User: What is the target, and where does the binder sit?

Model: It is uS8, a small ribosomal subunit protein, from PVC group bacteria. The site centres on a loop and its neighbouring strands and helices.

User: Here is the target: MSLSDPIADLLTRIRNAKSARHRFVVFRPSKVKLAVIKVLQENGFVGECLVNEEKREARLFLKYANGREPVLKGLKRMSSPSARQYVGYLEIPIVYGGMGVAIVSTSKGIRDGKAARRDRLGGELLCVVW

And the starting nanobody, numbered sequentially along its chain: QVQLVESGGGLVQTGDSLRLSCAASGRTISNFNMGWFRQAPGKERELVAAIIGSGGKTYYADFAKGRFTISRDNAKNMLYLRMSSLKPEDTAVYYCAAQAEDPHVFWRPAIDYWGQGTQVTVSS

Computed backbone of the complex, before any changes:
């Protein structure tokens, strides 16, 4: 069951919605999921995220360029519950030649790879996007 | 199977330039992610510069920007690192590295092939 990796489930929902050119993706929010989405928003990959607390439901709006081309090209789950991946700040990957981002869970919160490297913070490499 | 052999290291003075070469054999490296890493005594191996896939997009570590240039000669199956304005803190063993698998992600744990390294020593 995919419930054992909620981050992988979120990434799969985003990937499917992006491929189908949907306006938004529906998902069940959590602190970790929303923190990952905030990094995606700050890096310009996705739009607004609207949370309905009564329904425990969130909508993440996707971005498209030239009317149809997804801004978010791809996503890859790196660490998983069955195979955790930890990196030092020097091991944080280069994603899409530097045009993409790594998302790292650090002792000071979830950060993109550039911010984590700047602050000399390592942690769990959650995913990469481009 | 790819074999990587670095050359061009040596002892130089602060402010000097050096050009490192990496000869690849076994397979064509034109679509590999290629990079230079360095390791000073007592420190972890760190990325210096990378050239990504057949598109050839380059990436530089912050300390290398403006001073170092990575390039590739596909006809000769060679990777280069031109280093200018060298400083004592650039003293390290420099390694050539190749990763064939992920065209979007380049990182130290996924390196498939490493060279033996070439020593660069920068005196003050």
């Amino acid at each position: 069951m995919s419930l054992s990796d909620p981050i992988a489930d979120l990434l799969t929902r985003i990937r499917n919605a992006k491929s189908a050119r949907h306006r938004f993706v529906v998902f069940r929010p959590s602190k970790v999921k929303l923190a990952v989405i905030k990094v995606l928003q700050e890096n310009g990959f996705v739009g607004e995220c609207l949370v309905n607390e009564e329904k425990r439901e969130a909508r993440l709006f996707l971005k498209y360029a030239n009317g149809r081309e997804p801004v978010l090209k791809g996503l890859k789950r790196m660490s998983s519950p069955s195979a955790r991946q930890y990196v030092g700040y020097l091991e944080i990957p280069i994603v899409y030649g530097g045009m993409g981002v790594a998302i790292v869970s650090t002792s000071k919160g979830i950060r993109d790879g550039k911010a984590a490297r700047r602050d000399r913070l390592g942690g769990e490499l959650l995913c990469v996007v481009w | 199977q790819v074999q990587l052999v670095e050359s061009g290291g040596g002892l130089v003075q602060t402010g000097d330039s050096l050009r490192l070469s990496c000869a690849a054999s076994g397979r064509t490296i034109s679509n590999f992610n290629m990079g230079w890493f360095r390791q000073a005594p007592g420190k972890e191996r760190e990325l210096v510069a990378a050239i990504i896939g057949s598109g050839g997009k380059t990436y530089y570590a912050d300390f290398a920007k403006g001073r170092f240039t990575i390039s590739r000669d596909n006809a000769k199956n060679m990777l280069y690192l031109r280093m200018s304005s060298l400083k004592p803190e650039d003293t390290a063993v420099y390694y050539c590295a190749a990763q064939a698998e992920d065209p979007h992600v380049f990182w130290r744990p996924a390196i498939d092939y490493w060279g033996q390294g070439t020593q660069v020593t920068v005196s003050s």

What holds them together?

Model: All structures and binding outcomes here are computed, not measured. The binder's CDR3 forms backbone hydrogen bonds with target Ile94 and Tyr96, packs around target Pro93, and makes salt bridges to target Lys76 and Glu91. CDR2 and the framework add packing.

User: What if the binder has methionine in place of Thr58, proline in place of His104 and tyrosine in place of Trp107?

Model: Predicted affinity is far lower, with no reliable pose. Proline cannot donate a backbone hydrogen bond, which may disrupt the pairing with target Tyr96, and tyrosine shrinks the ring lying against target Met78 and Pro93. No mutation can be blamed individually.

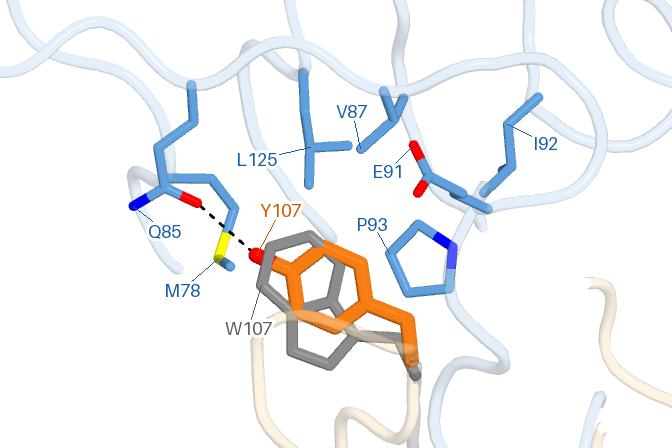
Tyrosine in place of Trp107 near target Met78, Val87 and Pro93, with the old side chain gray, the new orange and target residues blue. Dashes in these pictures mark polar contacts in a single prediction; only those that persist from model to model count as bonds in the text.

User: Isoleucine in place of Lys57, in CDR2?

Model: This is predicted to boost binding, giving the best design so far. Lysine packs against target Gly97, whereas isoleucine only grazes it, and binder Phe106 loses its packing on target Ile94. The contacts don't explain the gain.

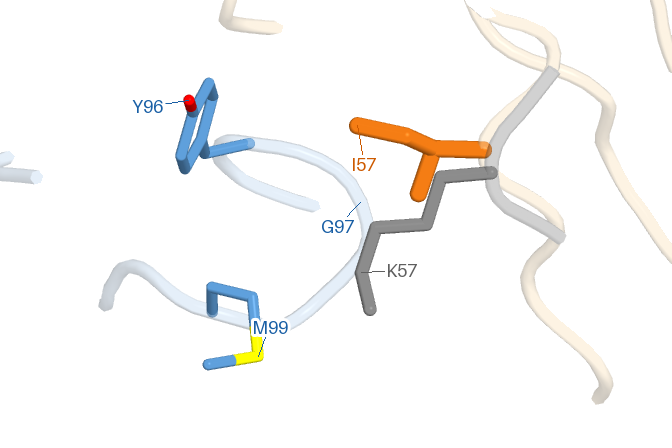
Isoleucine in place of Lys57, near target Tyr96 and Gly97.

User: Proline in place of Ile52, asparagine in place of Tyr59 and lysine in place of Phe106?

Model: The combination is predicted to be strongly deleterious. No dependable pose emerges; removing both aromatic rings near target Ile94 is a possible cause.

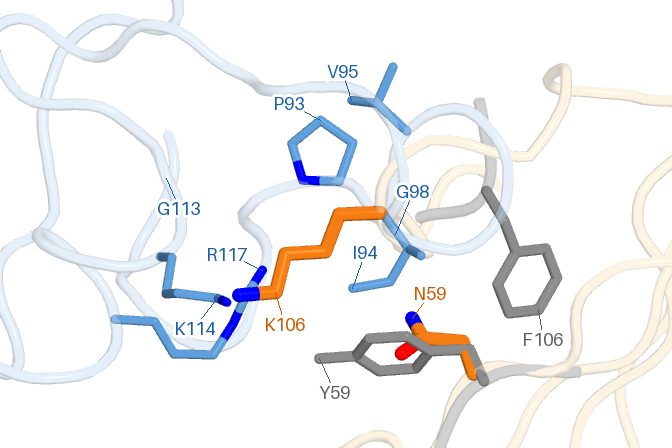
Asparagine in place of Tyr59 and lysine in place of Phe106, overlaid on the earlier pose near target Ile94.

User: Serine in place of Tyr59, tyrosine in place of Phe106 and serine in place of Pro109?

Model: Predicted affinity drops sharply, and the pose is uncertain. The original residues contact target Ile94, Gly98 and Glu91, so several footholds change together.

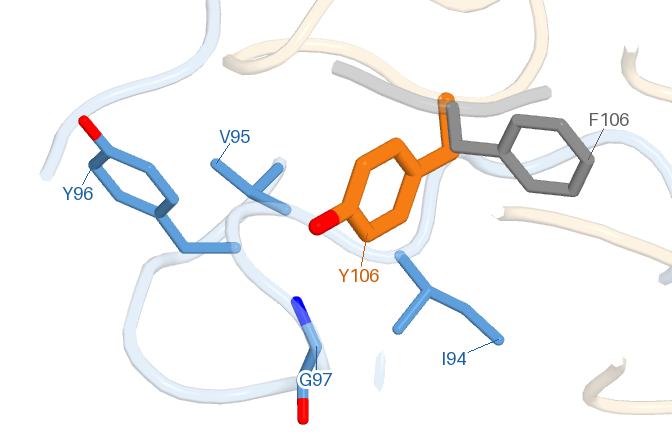
Tyrosine in place of Phe106, near target Ile94 and Val95.

User: Glutamate in place of Asp102, in CDR3?

Model: It is predicted to diminish binding. Both acids form a salt bridge with target Lys76, so the longer, more flexible side chain perhaps just fits less well.

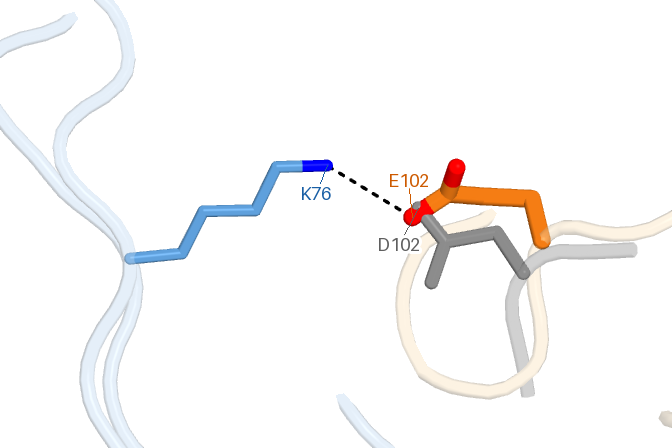
Glutamate in place of Asp102, beside target Lys76.

User: Serine in place of Pro103, with leucine in place of both Val105 and Phe106?

Model: Predicted affinity is much lower. Binder Leu105 trades target Pro93 for Met78, Val95 and Val128, and Leu106 keeps the backbone bond. However, position 103 loses its light touch on target Tyr96 and binder Asp102 loses its salt bridge, suggesting a shifted loop.

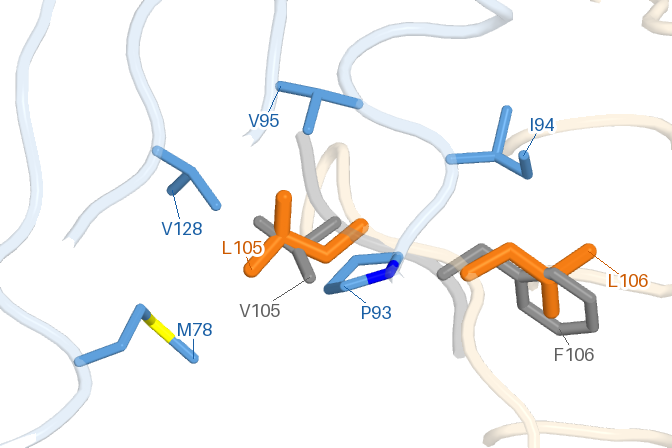
Leucine in place of Val105 and Phe106, near target Met78, Ile94 and Val128.

User: Alanine in place of Pro103 and asparagine in place of Phe106?

Model: This pair is predicted to be highly deleterious, leaving no trustworthy pose. Losing a rigid proline and a hydrophobic ring may loosen CDR3 where it meets target Ile94 and Tyr96.

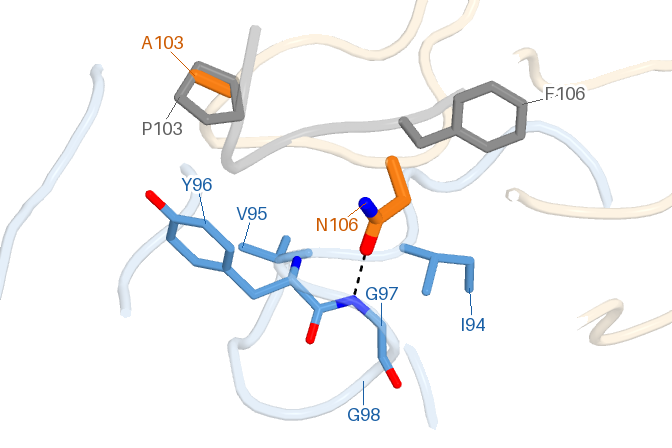
Alanine in place of Pro103 and asparagine in place of Phe106, near target Ile94 and Tyr96.

User: Serine in place of Thr58?

Model: That is predicted to be neutral, and threonine stays. It only brushes target Gly97, so serine's lack of steady contact seemingly costs little.

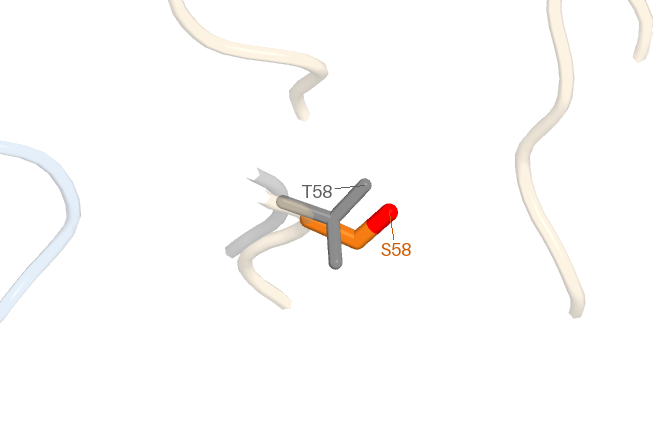
Serine in place of Thr58, with no target residue close enough to draw.

User: Methionine in place of Tyr59?

Model: This is predicted to diminish binding greatly, with no reliable pose. Tyrosine lies against target Ile94 and Gly98, and a flexible hydrophobic chain apparently cannot replace its flat ring.

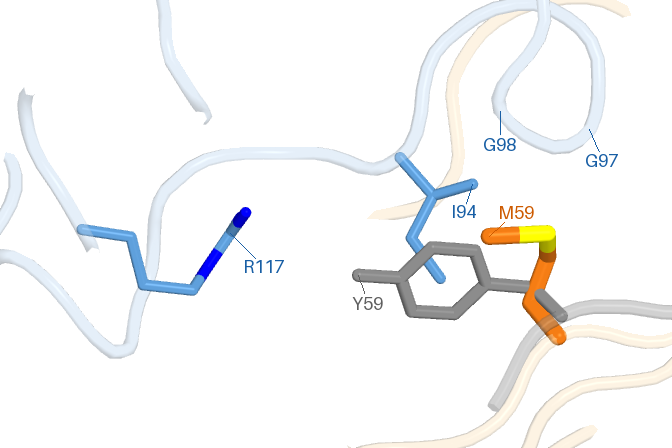
Methionine in place of Tyr59, near target Ile94 and Gly98.

User: Serine in place of Tyr59 with threonine in place of Val105?

Model: Predicted affinity falls steeply. Serine still touches target Ile94 but loses Gly98. Threonine keeps target Pro93 and adds Val128, but brings a hydroxyl into nonpolar surroundings. Either mutation could be responsible.

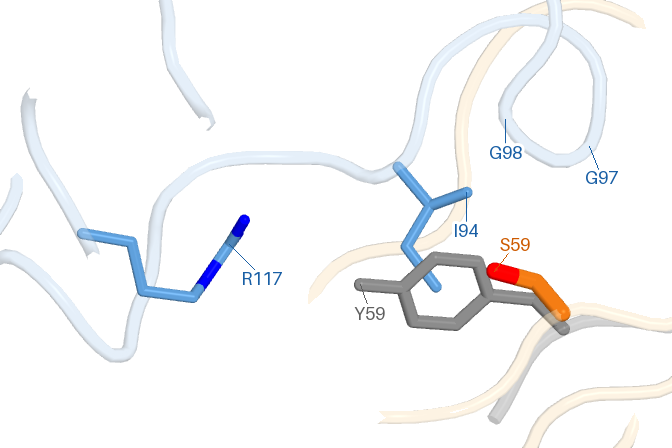
Serine in place of Tyr59, near target Ile94 and Gly98.

User: Isoleucine in place of Val105?

Model: The mutation is predicted to be beneficial, and joins Ile57 in the best design so far. Valine packs only on target Pro93; isoleucine also reaches Met78 and Val128. Its extra carbon probably fills this hydrophobic patch better.

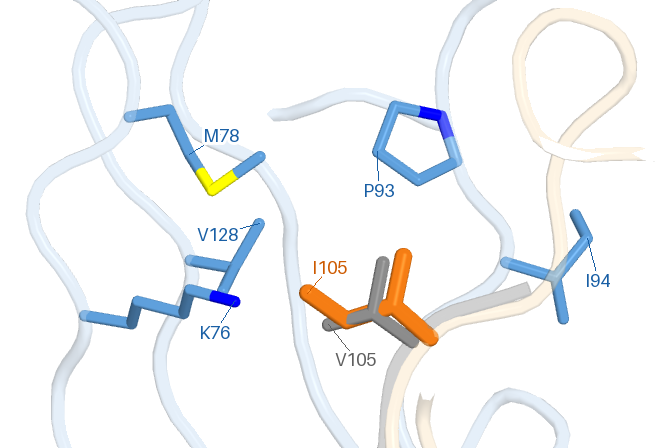
Isoleucine in place of Val105, near target Met78, Pro93 and Val128.

User: Aspartate in place of Ile57, tryptophan in place of His104 and isoleucine in place of Trp107?

Model: Together they are predicted to be severely deleterious, and no pose is convincing. Added charge near target Gly97, bulk against Tyr96 and Trp130, or reduced packing around Val87 could each contribute.

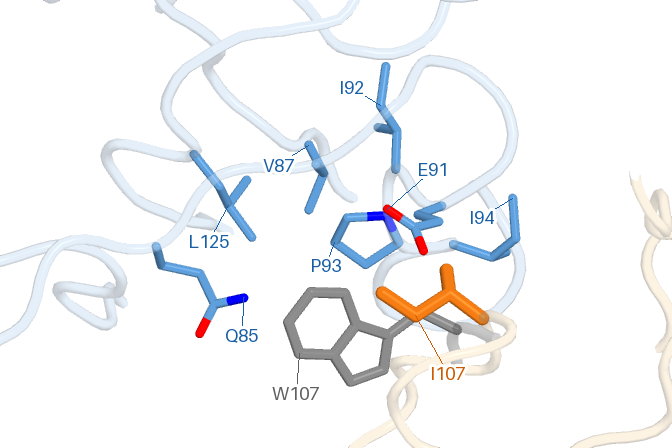
Isoleucine in place of Trp107, overlaid on the earlier pose near target Val87 and Pro93.

User: Isoleucine in place of His104 and arginine in place of Pro109?

Model: Predicted affinity is higher, and both enter the best design so far. Isoleucine preserves histidine's backbone bond to target Tyr96 and packing on Tyr96 and Trp130. Where proline merely packs on target Glu91, arginine forms a salt bridge, and also hydrogen-bonds to target Tyr86's backbone. These bonds may outweigh binder Trp107's lost contact with target Gln85, though neither mutation is tested alone.

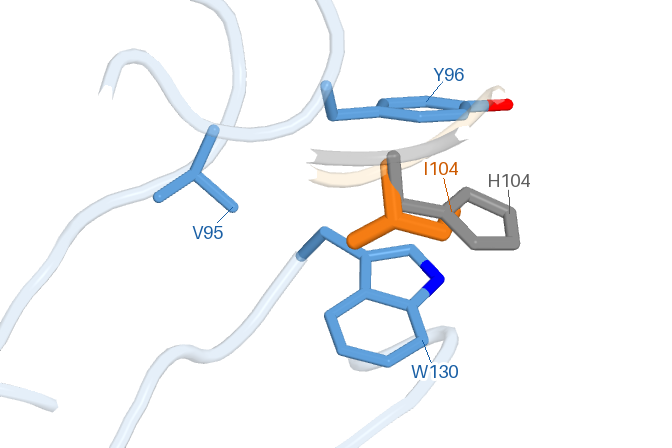
Isoleucine in place of His104, near target Tyr96 and Trp130.

User: Serine in place of Ile57?

Model: Predicted affinity is essentially unchanged, so isoleucine remains. Both just skim target Gly97, suggesting the earlier gain owes more to removing lysine than to hydrophobic packing.

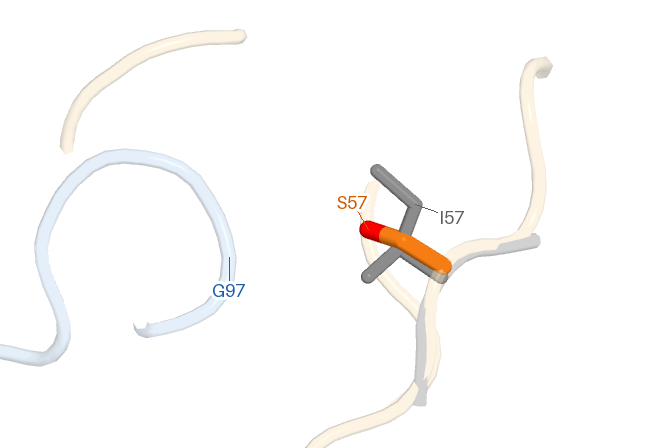
Serine in place of Ile57, near target Gly97.

User: Proline in place of Glu101, methionine in place of Trp107 and glutamine in place of Ala110?

Model: This variant is predicted to boost binding and becomes the best design so far. The contacts don't show why. Methionine keeps target Pro93 but gives up Met78, Val87 and Leu125, and binder Ile105 also loses target Pro93. Positions 101 and 110 make no steady contact before or after, though proline might stiffen CDR3.

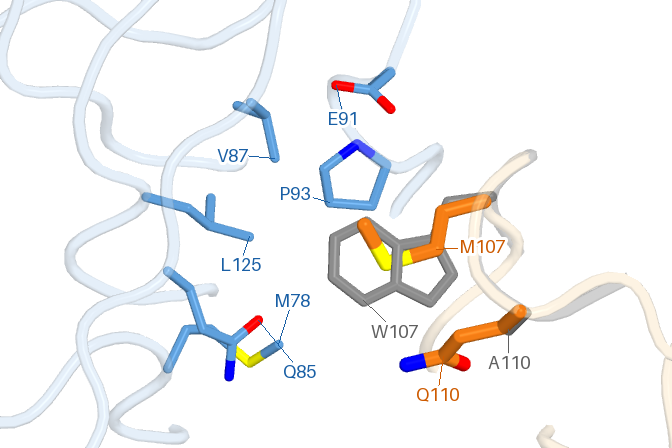
Methionine in place of Trp107 and glutamine in place of Ala110, with target Met78, Val87 and Pro93.

User: Leucine in place of Phe106?

Model: It is predicted to be strongly deleterious. The backbone bond to target Ile94 survives, but binder Tyr59 loses target Gly98. The phenylalanine ring may help position its neighbours.

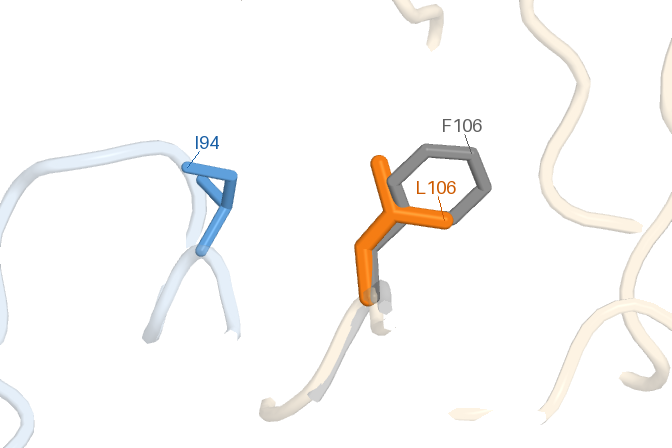
Leucine in place of Phe106, beside target Ile94.

User: Tryptophan in place of Tyr59?

Model: The swap is predicted to be neutral, so tyrosine stays. Tryptophan loses target Gly98 but still packs on Ile94. Since methionine and the variants carrying serine or asparagine here fare poorly, an aromatic ring seems to matter.

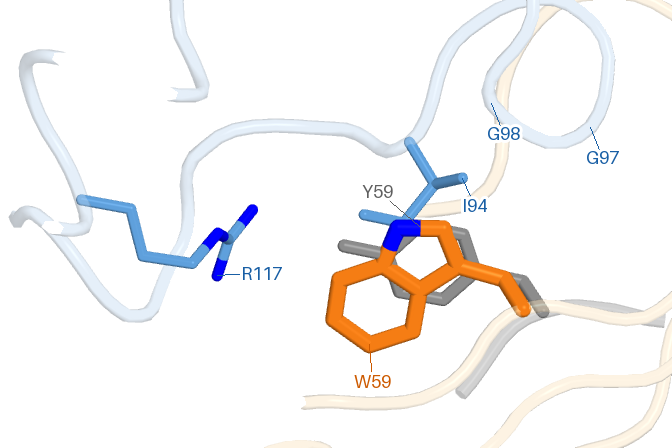
Tryptophan in place of Tyr59, near target Ile94 and Gly98.

User: Which design is best overall?

Model: The one carrying Ile57, Pro101, Ile104, Ile105, Met107, Arg109 and Gln110, with a confidently modelled interface and far higher predicted affinity than the start: QVQLVESGGGLVQTGDSLRLSCAASGRTISNFNMGWFRQAPGKERELVAAIIGSGGITYYADFAKGRFTISRDNAKNMLYLRMSSLKPEDTAVYYCAAQAPDPIIFMRRQIDYWGQGTQVTVSS

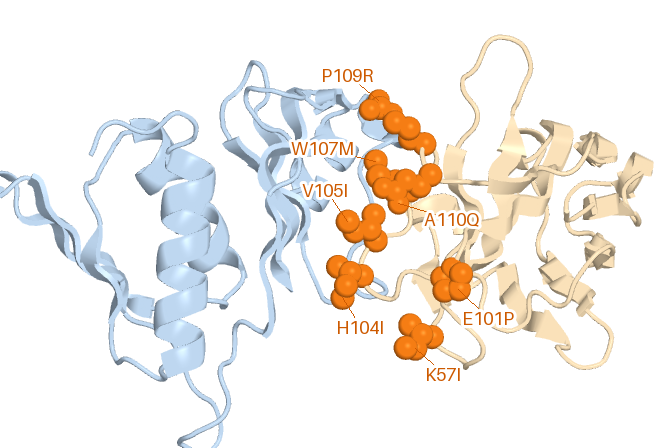
The final complex, target pale blue and binder pale orange, with side chains that differ from the start as orange spheres.

User: What does this target want from a binder?

Model: The predictions favor a CDR3 whose backbone pairs with target Tyr96 and Ile94 through binder positions 104 and 106. They favor phenylalanine at 106, an aromatic ring at 59 against target Ile94, and isoleucine at 105 against target Met78 and Val128. The best design also packs Ile104 against target Tyr96 and Trp130 and Met107 against target Pro93, while Arg108 and Arg109 pair with target Glu91. Its framework Glu46 and Leu47 rest on target Leu90 and Ile94.

Binder position 57 accepts isoleucine or serine, and 58 threonine or serine. The predictions argue against lysine at 57, methionine at 59, glutamate at 102 and leucine at 106. Replacing binder Pro103, or putting proline or tryptophan at 104, also looks risky, though that evidence comes only from combined mutations.